User: The target is a cupin type-2 domain-containing protein from the Parcubacteria group.

Target sequence: MENKEKIKQRMLREGFSIISEYDDPPNEVFPDHDHPGDQLLIIVRGSIEVTVSGKTSILKPRDEIFFPAKVVHKAKIGPEGCLYIDGERPAAQE

Starting nanobody, numbered sequentially along the chain: QVQLQESGGGLVQAGGSLRLSCAASGSISIFDLLGWYRQAPGKLRELVAAIFSDGETEYADSVKGRFTISRDNAKNTVYLQMNSLKAEDTAVYYCNALRYVDGDQEKYWGQGTQVTVSS

This is the structural model for those sequences.
Amino acid sequence: MENKEKIKQRMLREGFSIISEYDDPPNEVFPDHDHPGDQLLIIVRGSIEVTVSGKTSILKPRDEIFFPAKVVHKAKIGPEGCLYIDGERPAAQE
Amino acid sequence: QVQLQESGGGLVQAGGSLRLSCAASGSISIFDLLGWYRQAPGKLRELVAAIFSDGETEYADSVKGRFTISRDNAKNTVYLQMNSLKAEDTAVYYCNALRYVDGDQEKYWGQGTQVTVSS
Repeated sequence: MENKEKIKQRMLREGFSIISEYDDPPNEVFPDHDHPGDQLLIIVRGSIEVTVSGKTSILKPRDEIFFPAKVVHKAKIGPEGCLYIDGERPAAQE
Repeated sequence: QVQLQESGGGLVQAGGSLRLSCAASGSISIFDLLGWYRQAPGKLRELVAAIFSDGETEYADSVKGRFTISRDNAKNTVYLQMNSLKAEDTAVYYCNALRYVDGDQEKYWGQGTQVTVSS
């Protein structure tokens, strides 16, 4: 179902040049933060709760969310942990 | 690099209390989040308590009302007060610190301190 290789290849095609795999423990929290570039998260296993602009979404396998550069967000890993792929690409260059 | 060292673990009877300490080798005021995790044998490591730079706190449901996280920035120390301990609180407890540097996570972990709750 979730094919990590296909996810990474899609991210490369879409210009995400920094691709990381994370497998984070249950209930881990990430405070509000942003990135200088664009970020795409795609969920492979478990769940993650993401809050952006006051709107909270629970992401499950095959779900994704895109954060444009400089968009502040926070997150909480679900009770079963979360395996996800994180793609980063530069914002518009000068 | 910041180093974290836990202390205060040990053997305690159910219903008892322990206070864990986490001493940092540098300033803890630079971190966006300070926390305590635990791992029991055969289980995943899980968040127990976290304190954010603005003073907000988060607790696992299983410890709410019994555990309190706090910090003393002047002593570069994070505490976990554990009251009304239960056998299921038996685990190795780890101190954790997180900061973001230009969007990149910097995480630091202690080596852990054993807490054993006897019935």

Model: All structures and outcomes discussed here are computed, not measured.

User: The first step changes the binder's leucine 33 to aspartate and phenylalanine 52 to serine. Both original residues lie against the target's Val29 and Pro31. What happens?

Model: The variant ranks lower than the starting design, which remains the parent sequence. No reliable binding arrangement is predicted, so the new contacts are unknown. Valine and proline offer a nonpolar surface, which small polar side chains probably cover poorly.

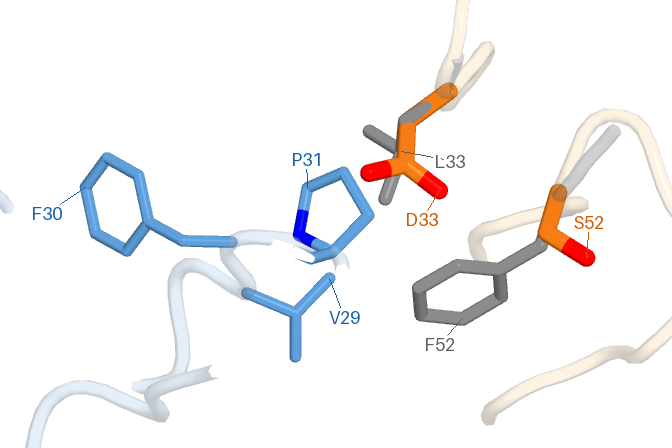
Leucine 33 to aspartate and phenylalanine 52 to serine, overlaid on the parent's pose near target Val29 and Pro31, with old side chains gray, new ones orange and target residues blue. These views use one predicted model apiece and draw its polar contacts as dashes; the text counts only contacts that most of the models share.

User: Next are glutamate 58 to arginine and tyrosine 100 to phenylalanine. Glu58 forms a salt bridge with target Lys76, and Tyr100 rests on target Pro31 and His33.

Model: This pair comes out behind, with its placement on the target uncertain. Arginine would put a positive charge opposite the lysine, and phenylalanine lacks tyrosine's hydroxyl. Either could matter.

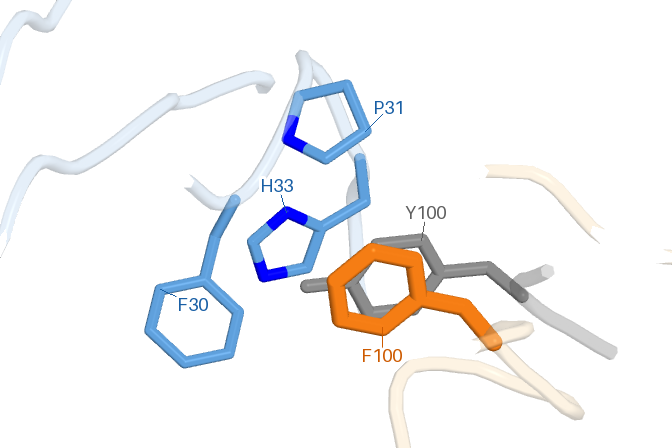
Tyrosine 100 to phenylalanine, beside target Phe30, Pro31 and His33.

User: What about leucine 33 to phenylalanine with lysine 107 to arginine? Leu33 touches target Val29 and Pro31, while Lys107 pairs with target Glu28.

Model: It ranks lower, and the prediction settles on no clear complex. Arginine keeps the positive charge, so the bulkier ring at 33 is a plausible cause, though the two effects cannot be separated.

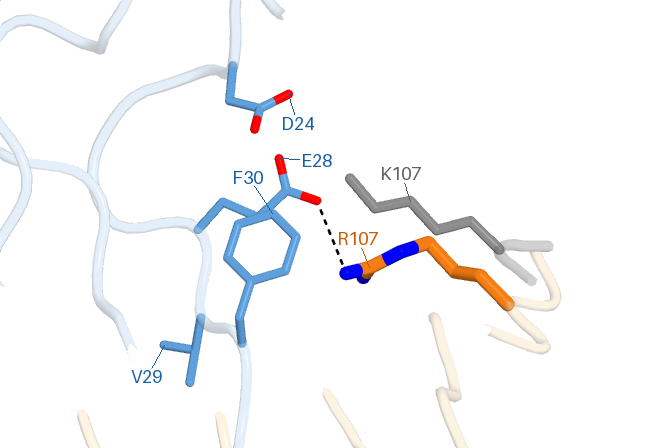
Lysine 107 to arginine, with target Asp24, Glu28 and Phe30.

User: Suppose leucine 33 to phenylalanine, at that same Val29 and Pro31 patch, comes with aspartate 102 to asparagine. Asp102 only grazes target Pro36.

Model: The parent sequence stays ahead, and the variant has no dependable pose. Phe33 now appears with two different partners that both fall behind, which suggests, without proving, that the ring fits poorly.

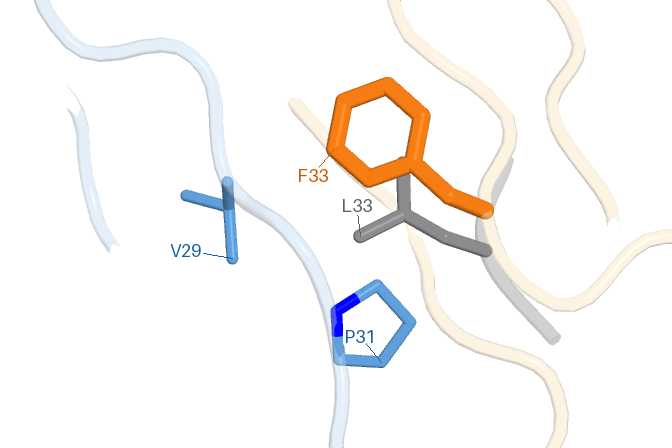
Leucine 33 to phenylalanine, next to target Val29 and Pro31.

User: Now tyrosine 100 to lysine and glycine 103 to tyrosine. In this CDR3 loop, Tyr100 covers target Pro31 and His33, and the Gly103 backbone hydrogen-bonds to target His35.

Model: The result is a lower rank, without a trustworthy structure. Lysine cannot offer the flat face that an aromatic ring lays against proline. A large ring replacing glycine might also crowd the loop.

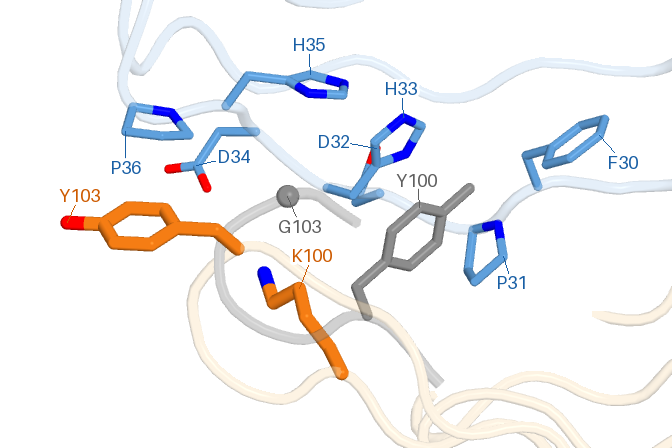
Glycine 103 to tyrosine and tyrosine 100 to lysine, along the target stretch from Phe30 to Pro36.

User: How do phenylalanine 52 to asparagine and tyrosine 100 to valine fare? Both rings touch target Pro31, with Phe52 also on Val29 and Tyr100 on His33.

Model: They come out behind, and the binding mode is unresolved. Removing both rings probably leaves too little nonpolar surface around the target's proline.

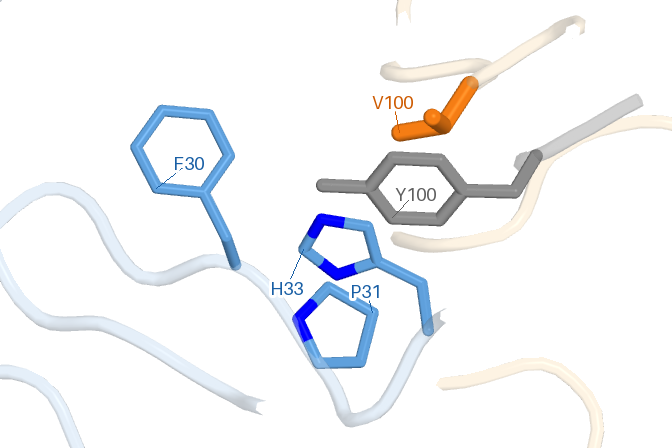
Tyrosine 100 to valine, near target Pro31 and His33.

User: Take tyrosine 100 to tryptophan and aspartate 102 to methionine. The tyrosine meets target Pro31 and His33, and the aspartate just brushes target Pro36.

Model: That variant ranks lower too, with no credible placement. Tryptophan is aromatic but larger and differently shaped, so a ring alone may not suffice. Methionine also removes a charge from the loop, which could contribute.

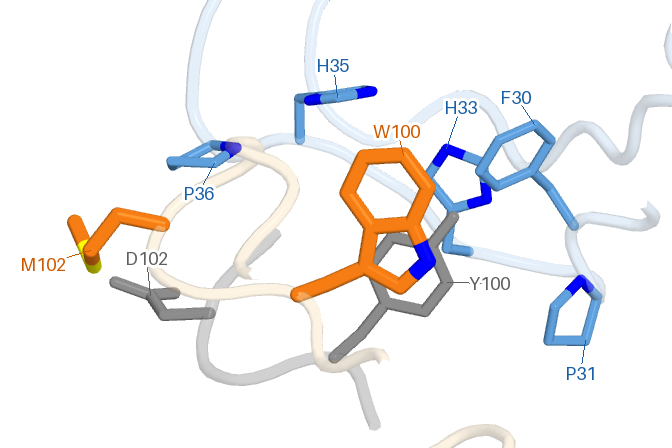
Tyrosine 100 to tryptophan and aspartate 102 to methionine, with target Pro31, His33, His35 and Pro36.

User: And phenylalanine 52 to serine with aspartate 102 to phenylalanine? Phe52 sits on target Val29 and Pro31, while Asp102 hardly reaches target Pro36.

Model: The prediction puts it behind the parent sequence and leaves the docking uncertain. Serine likely uncovers the nonpolar patch, and there is no sign that a ring at the interface's edge compensates.

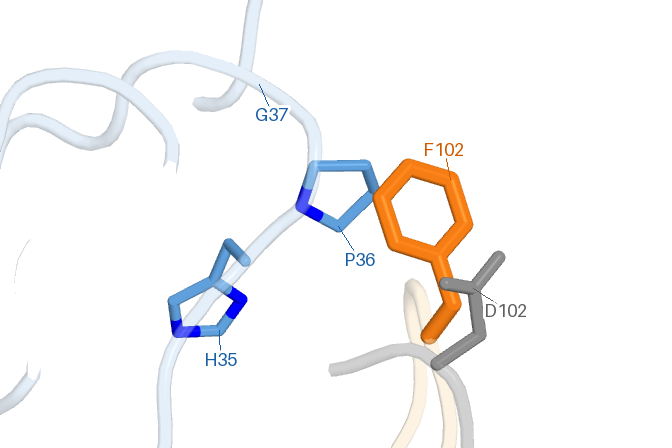
Aspartate 102 to phenylalanine, overlaid on the parent's pose by target His35, Pro36 and Gly37.

User: The next step is leucine 98 to methionine and tyrosine 100 to arginine. Both old side chains contact target Pro31, and Tyr100 also contacts target His33.

Model: It ranks lower, and no firm pose emerges. Methionine is a fairly conservative replacement, so trading the ring for a flexible, charged chain seems the likelier cause.

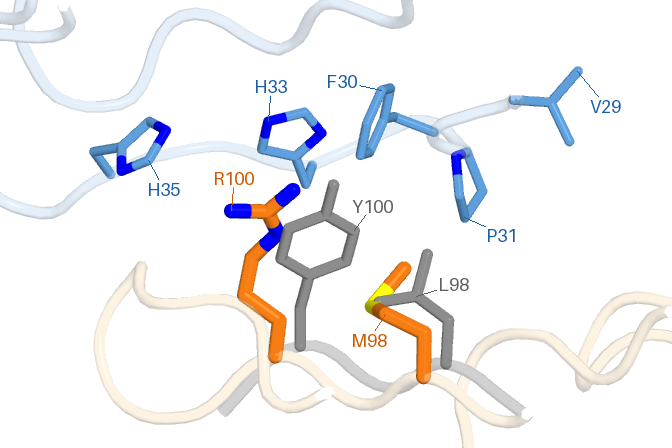
Tyrosine 100 to arginine and leucine 98 to methionine, near target Phe30, Pro31 and His33.

User: What of glycine 103 to threonine and lysine 107 to threonine? Gly103 has the backbone hydrogen bond to target His35, and Lys107 the salt bridge to target Glu28.

Model: This combination falls behind, again without a reliable complex. Threonine at 107 is short and neutral, so it cannot keep the salt bridge. The effect at 103 is unclear.

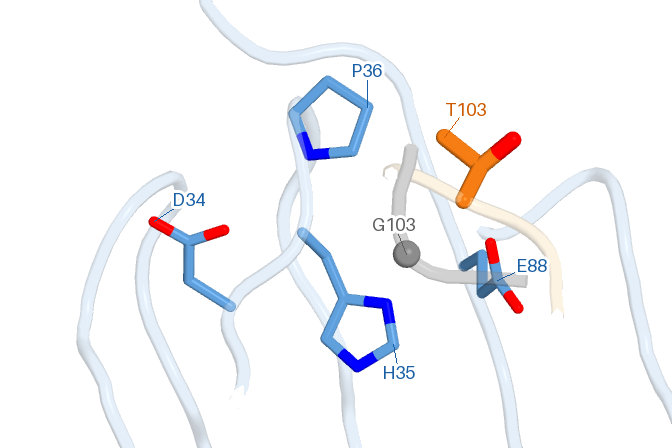
Glycine 103 to threonine, overlaid on the parent's pose beside target His35, Pro36 and Glu88.

User: Then come leucine 33 to valine and glutamine 105 to tyrosine. Leu33 lies on target Val29 and Pro31, and Gln105 on target Phe30.

Model: The starting design still ranks higher, and the variant's position is poorly defined. Valine shortens a nonpolar side chain, while tyrosine brings a rigid ring that may not fit beside Phe30. Which matters more is not evident here.

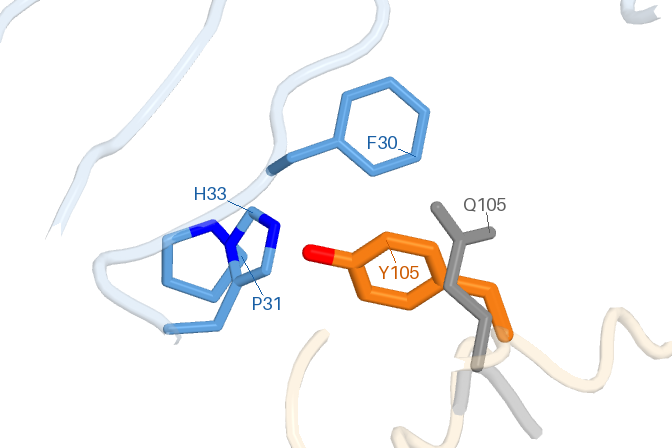
Glutamine 105 to tyrosine, with target Phe30, Pro31 and His33.

User: How about leucine 98 to phenylalanine and glutamine 105 to arginine? Leu98 touches target Pro31, and Gln105 touches target Phe30.

Model: This variant comes out ahead and becomes the parent sequence. Phe98 contacts both Phe30 and Pro31 of the target. Arg105 lies against target Tyr22 and Phe30, forms a salt bridge with Asp24 and hydrogen-bonds to Tyr84. Elsewhere, binder Tyr37 gains a hydrogen bond to target Glu28, and binder Leu33 loses touch with Pro31.

Arginine seems well matched to this site: its long chain can rest on aromatic rings while its charged tip reaches an acid and a hydroxyl. The added ring at 98 may help too, so neither substitution gets sole credit.

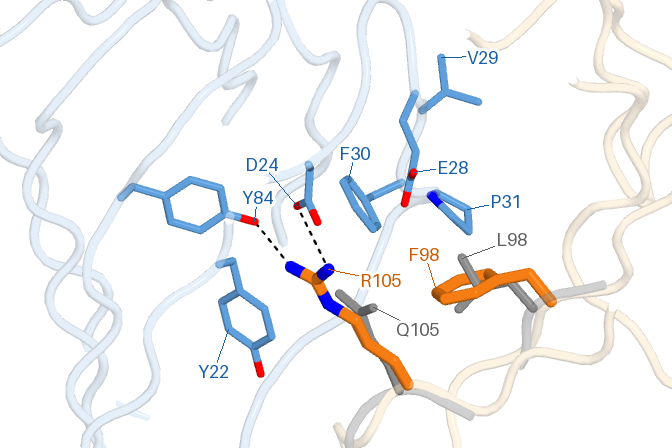
Glutamine 105 to arginine and leucine 98 to phenylalanine, among target Tyr22, Asp24, Phe30, Pro31 and Tyr84.

User: From that parent sequence, consider phenylalanine 52 to leucine and tyrosine 100 to serine. Phe52 covers target Val29 and Pro31. Tyr100 rests on target Pro31 and His33, and here also hydrogen-bonds to the histidine.

Model: The variant ranks far lower and is dropped. Leu52 keeps Pro31 but loses Val29. Ser100 only skims His33, with neither the proline contact nor the hydrogen bond. The smaller side chains apparently cannot span the surface that the two rings cover.

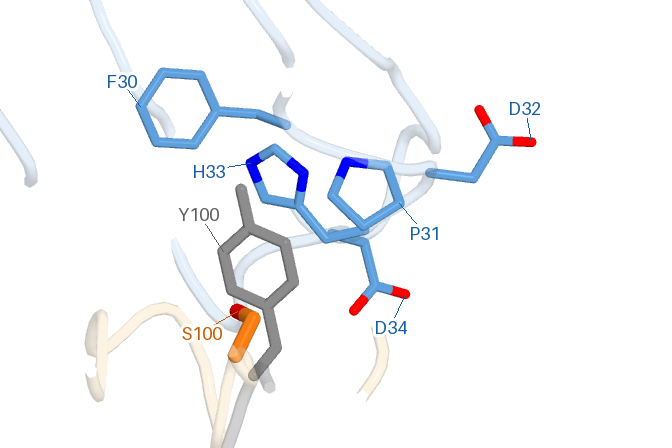
Tyrosine 100 to serine, along the target stretch from Phe30 to Asp34.

User: Next, isoleucine 30 to serine and glycine 103 to isoleucine. Ile30, in CDR1, has no consistent target contact, and Gly103 now only grazes target Asp34 and His35.

Model: It ranks higher, so both substitutions are carried forward. Ile103 sits against target His35, while Ser30 makes no lasting contact. A medium-sized nonpolar side chain plausibly fills space that glycine leaves empty, though an indirect effect of Ser30 is possible. The earlier tyrosine and threonine at 103 differ in size or polarity, and come with other substitutions.

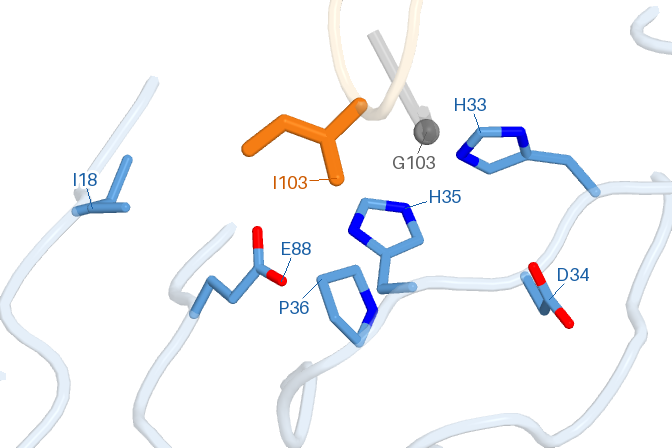
Glycine 103 to isoleucine, with target Ile18, His35, Pro36 and Glu88.

User: What follows from phenylalanine 31 to tyrosine and leucine 33 to valine? The binder's Phe31 has no regular contact with the target, and Leu33 currently touches target Val29.

Model: The pair comes out ahead, giving a new parent sequence. Val33 contacts target Pro31 instead of Val29, and Tyr31 has no stable contact. Binder Ile103 now reaches target Ile18, and binder Lys107 gains a salt bridge to target Asp24. Meanwhile, binder Tyr37 loses its packing and hydrogen bond with target Glu28, and binder Glu58 its salt bridge with target Lys76.

The nanobody may be settling a little differently, but these mixed changes do not clearly explain the gain. Val33 also appears in the lower-ranking variant with Tyr105, so its value may depend on the surrounding sequence.

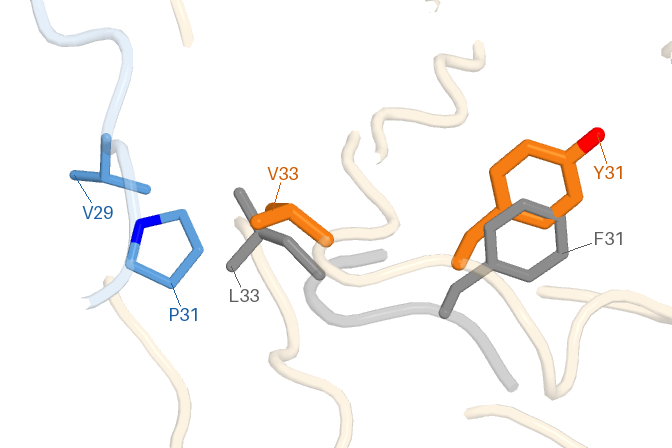
Leucine 33 to valine and phenylalanine 31 to tyrosine, near target Val29 and Pro31.

User: Now phenylalanine 98 to glycine and tyrosine 100 to arginine. Phe98 lies on target Phe30, and Tyr100 on target Pro31 and His33.

Model: This one lands far behind, with no convincing pose, and the parent sequence stands. Glycine removes a side chain altogether and may loosen CDR3, while arginine replaces the other ring. The loop probably loses much of its fit to the target.

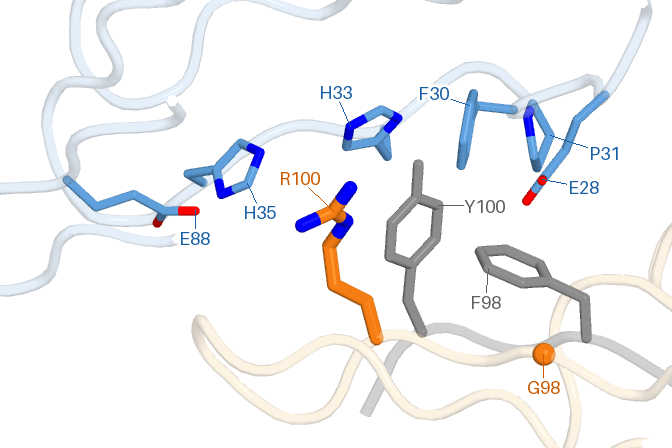
Tyrosine 100 to arginine and phenylalanine 98 to glycine, by target Phe30, Pro31 and His33.

User: And phenylalanine 98 to leucine with tyrosine 100 to glutamate? Again, the old contacts are target Phe30 for Phe98, and target Pro31 and His33 for Tyr100.

Model: It ranks far lower, so neither is kept. Leu98 still touches Phe30, but Glu100 leaves Pro31 and His33 and merely brushes target His35. Binder Ile103 loses its hold on His35, while binder Tyr37 regains contact with target Glu28. Since leucine preserves the contact at 98, the loss of the tyrosine looks like the larger problem.

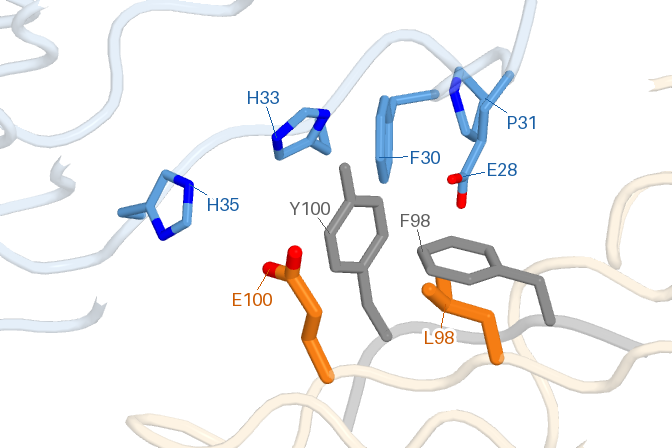
Tyrosine 100 to glutamate and phenylalanine 98 to leucine, with target Phe30, Pro31, His33 and His35.

User: Which design is best overall?

Model: The one carrying Ser30, Tyr31, Val33, Phe98, Ile103 and Arg105. It ranks far higher than the start, and its interface is predicted with confidence.

Its sequence: QVQLQESGGGLVQAGGSLRLSCAASGSISSYDVLGWYRQAPGKLRELVAAIFSDGETEYADSVKGRFTISRDNAKNTVYLQMNSLKAEDTAVYYCNAFRYVDIDREKYWGQGTQVTVSS

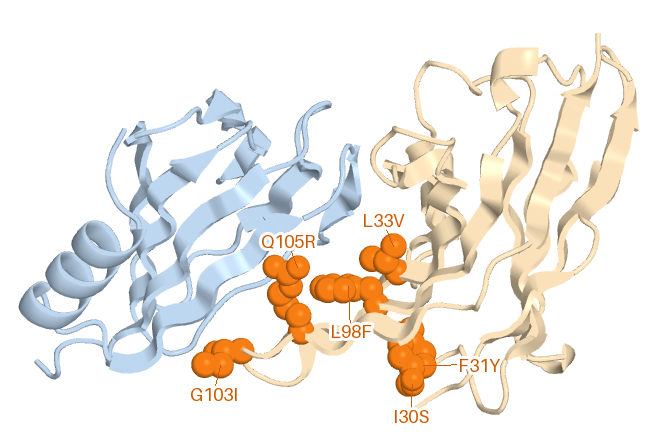
The final complex, with the target pale blue, the binder pale orange and side chains that differ from the start as orange spheres.

User: What does this target want from a binder?

Model: The predictions favor nonpolar cover over the target's Val29, Phe30 and Pro31, supplied by binder Val33, Phe52, Phe98 and Tyr100, with the tyrosine extending to target His33. They favor a medium-sized nonpolar residue at binder position 103, where isoleucine meets target Ile18, His35, Pro36 and Glu88.

Long, positive side chains suit the acidic patch. Binder Arg105 pairs with target Asp24 amid Tyr22, Phe30 and Tyr84, and binder Lys107 bridges Asp24 and Glu28. The framework contributes as well: binder Tyr37, Leu44, Glu46, Leu47 and Glu58 line the target from Pro25 to Val29, with a backbone hydrogen bond between Leu47 and target Pro26.

The predictions argue against replacing binder Tyr100, even with another aromatic residue, shrinking Phe52, putting aspartate or phenylalanine at 33, or removing the side chain at 98 or the charge at 107. Because every substitution comes paired with another, these preferences are inferences, best supported for keeping Tyr100 and Phe52.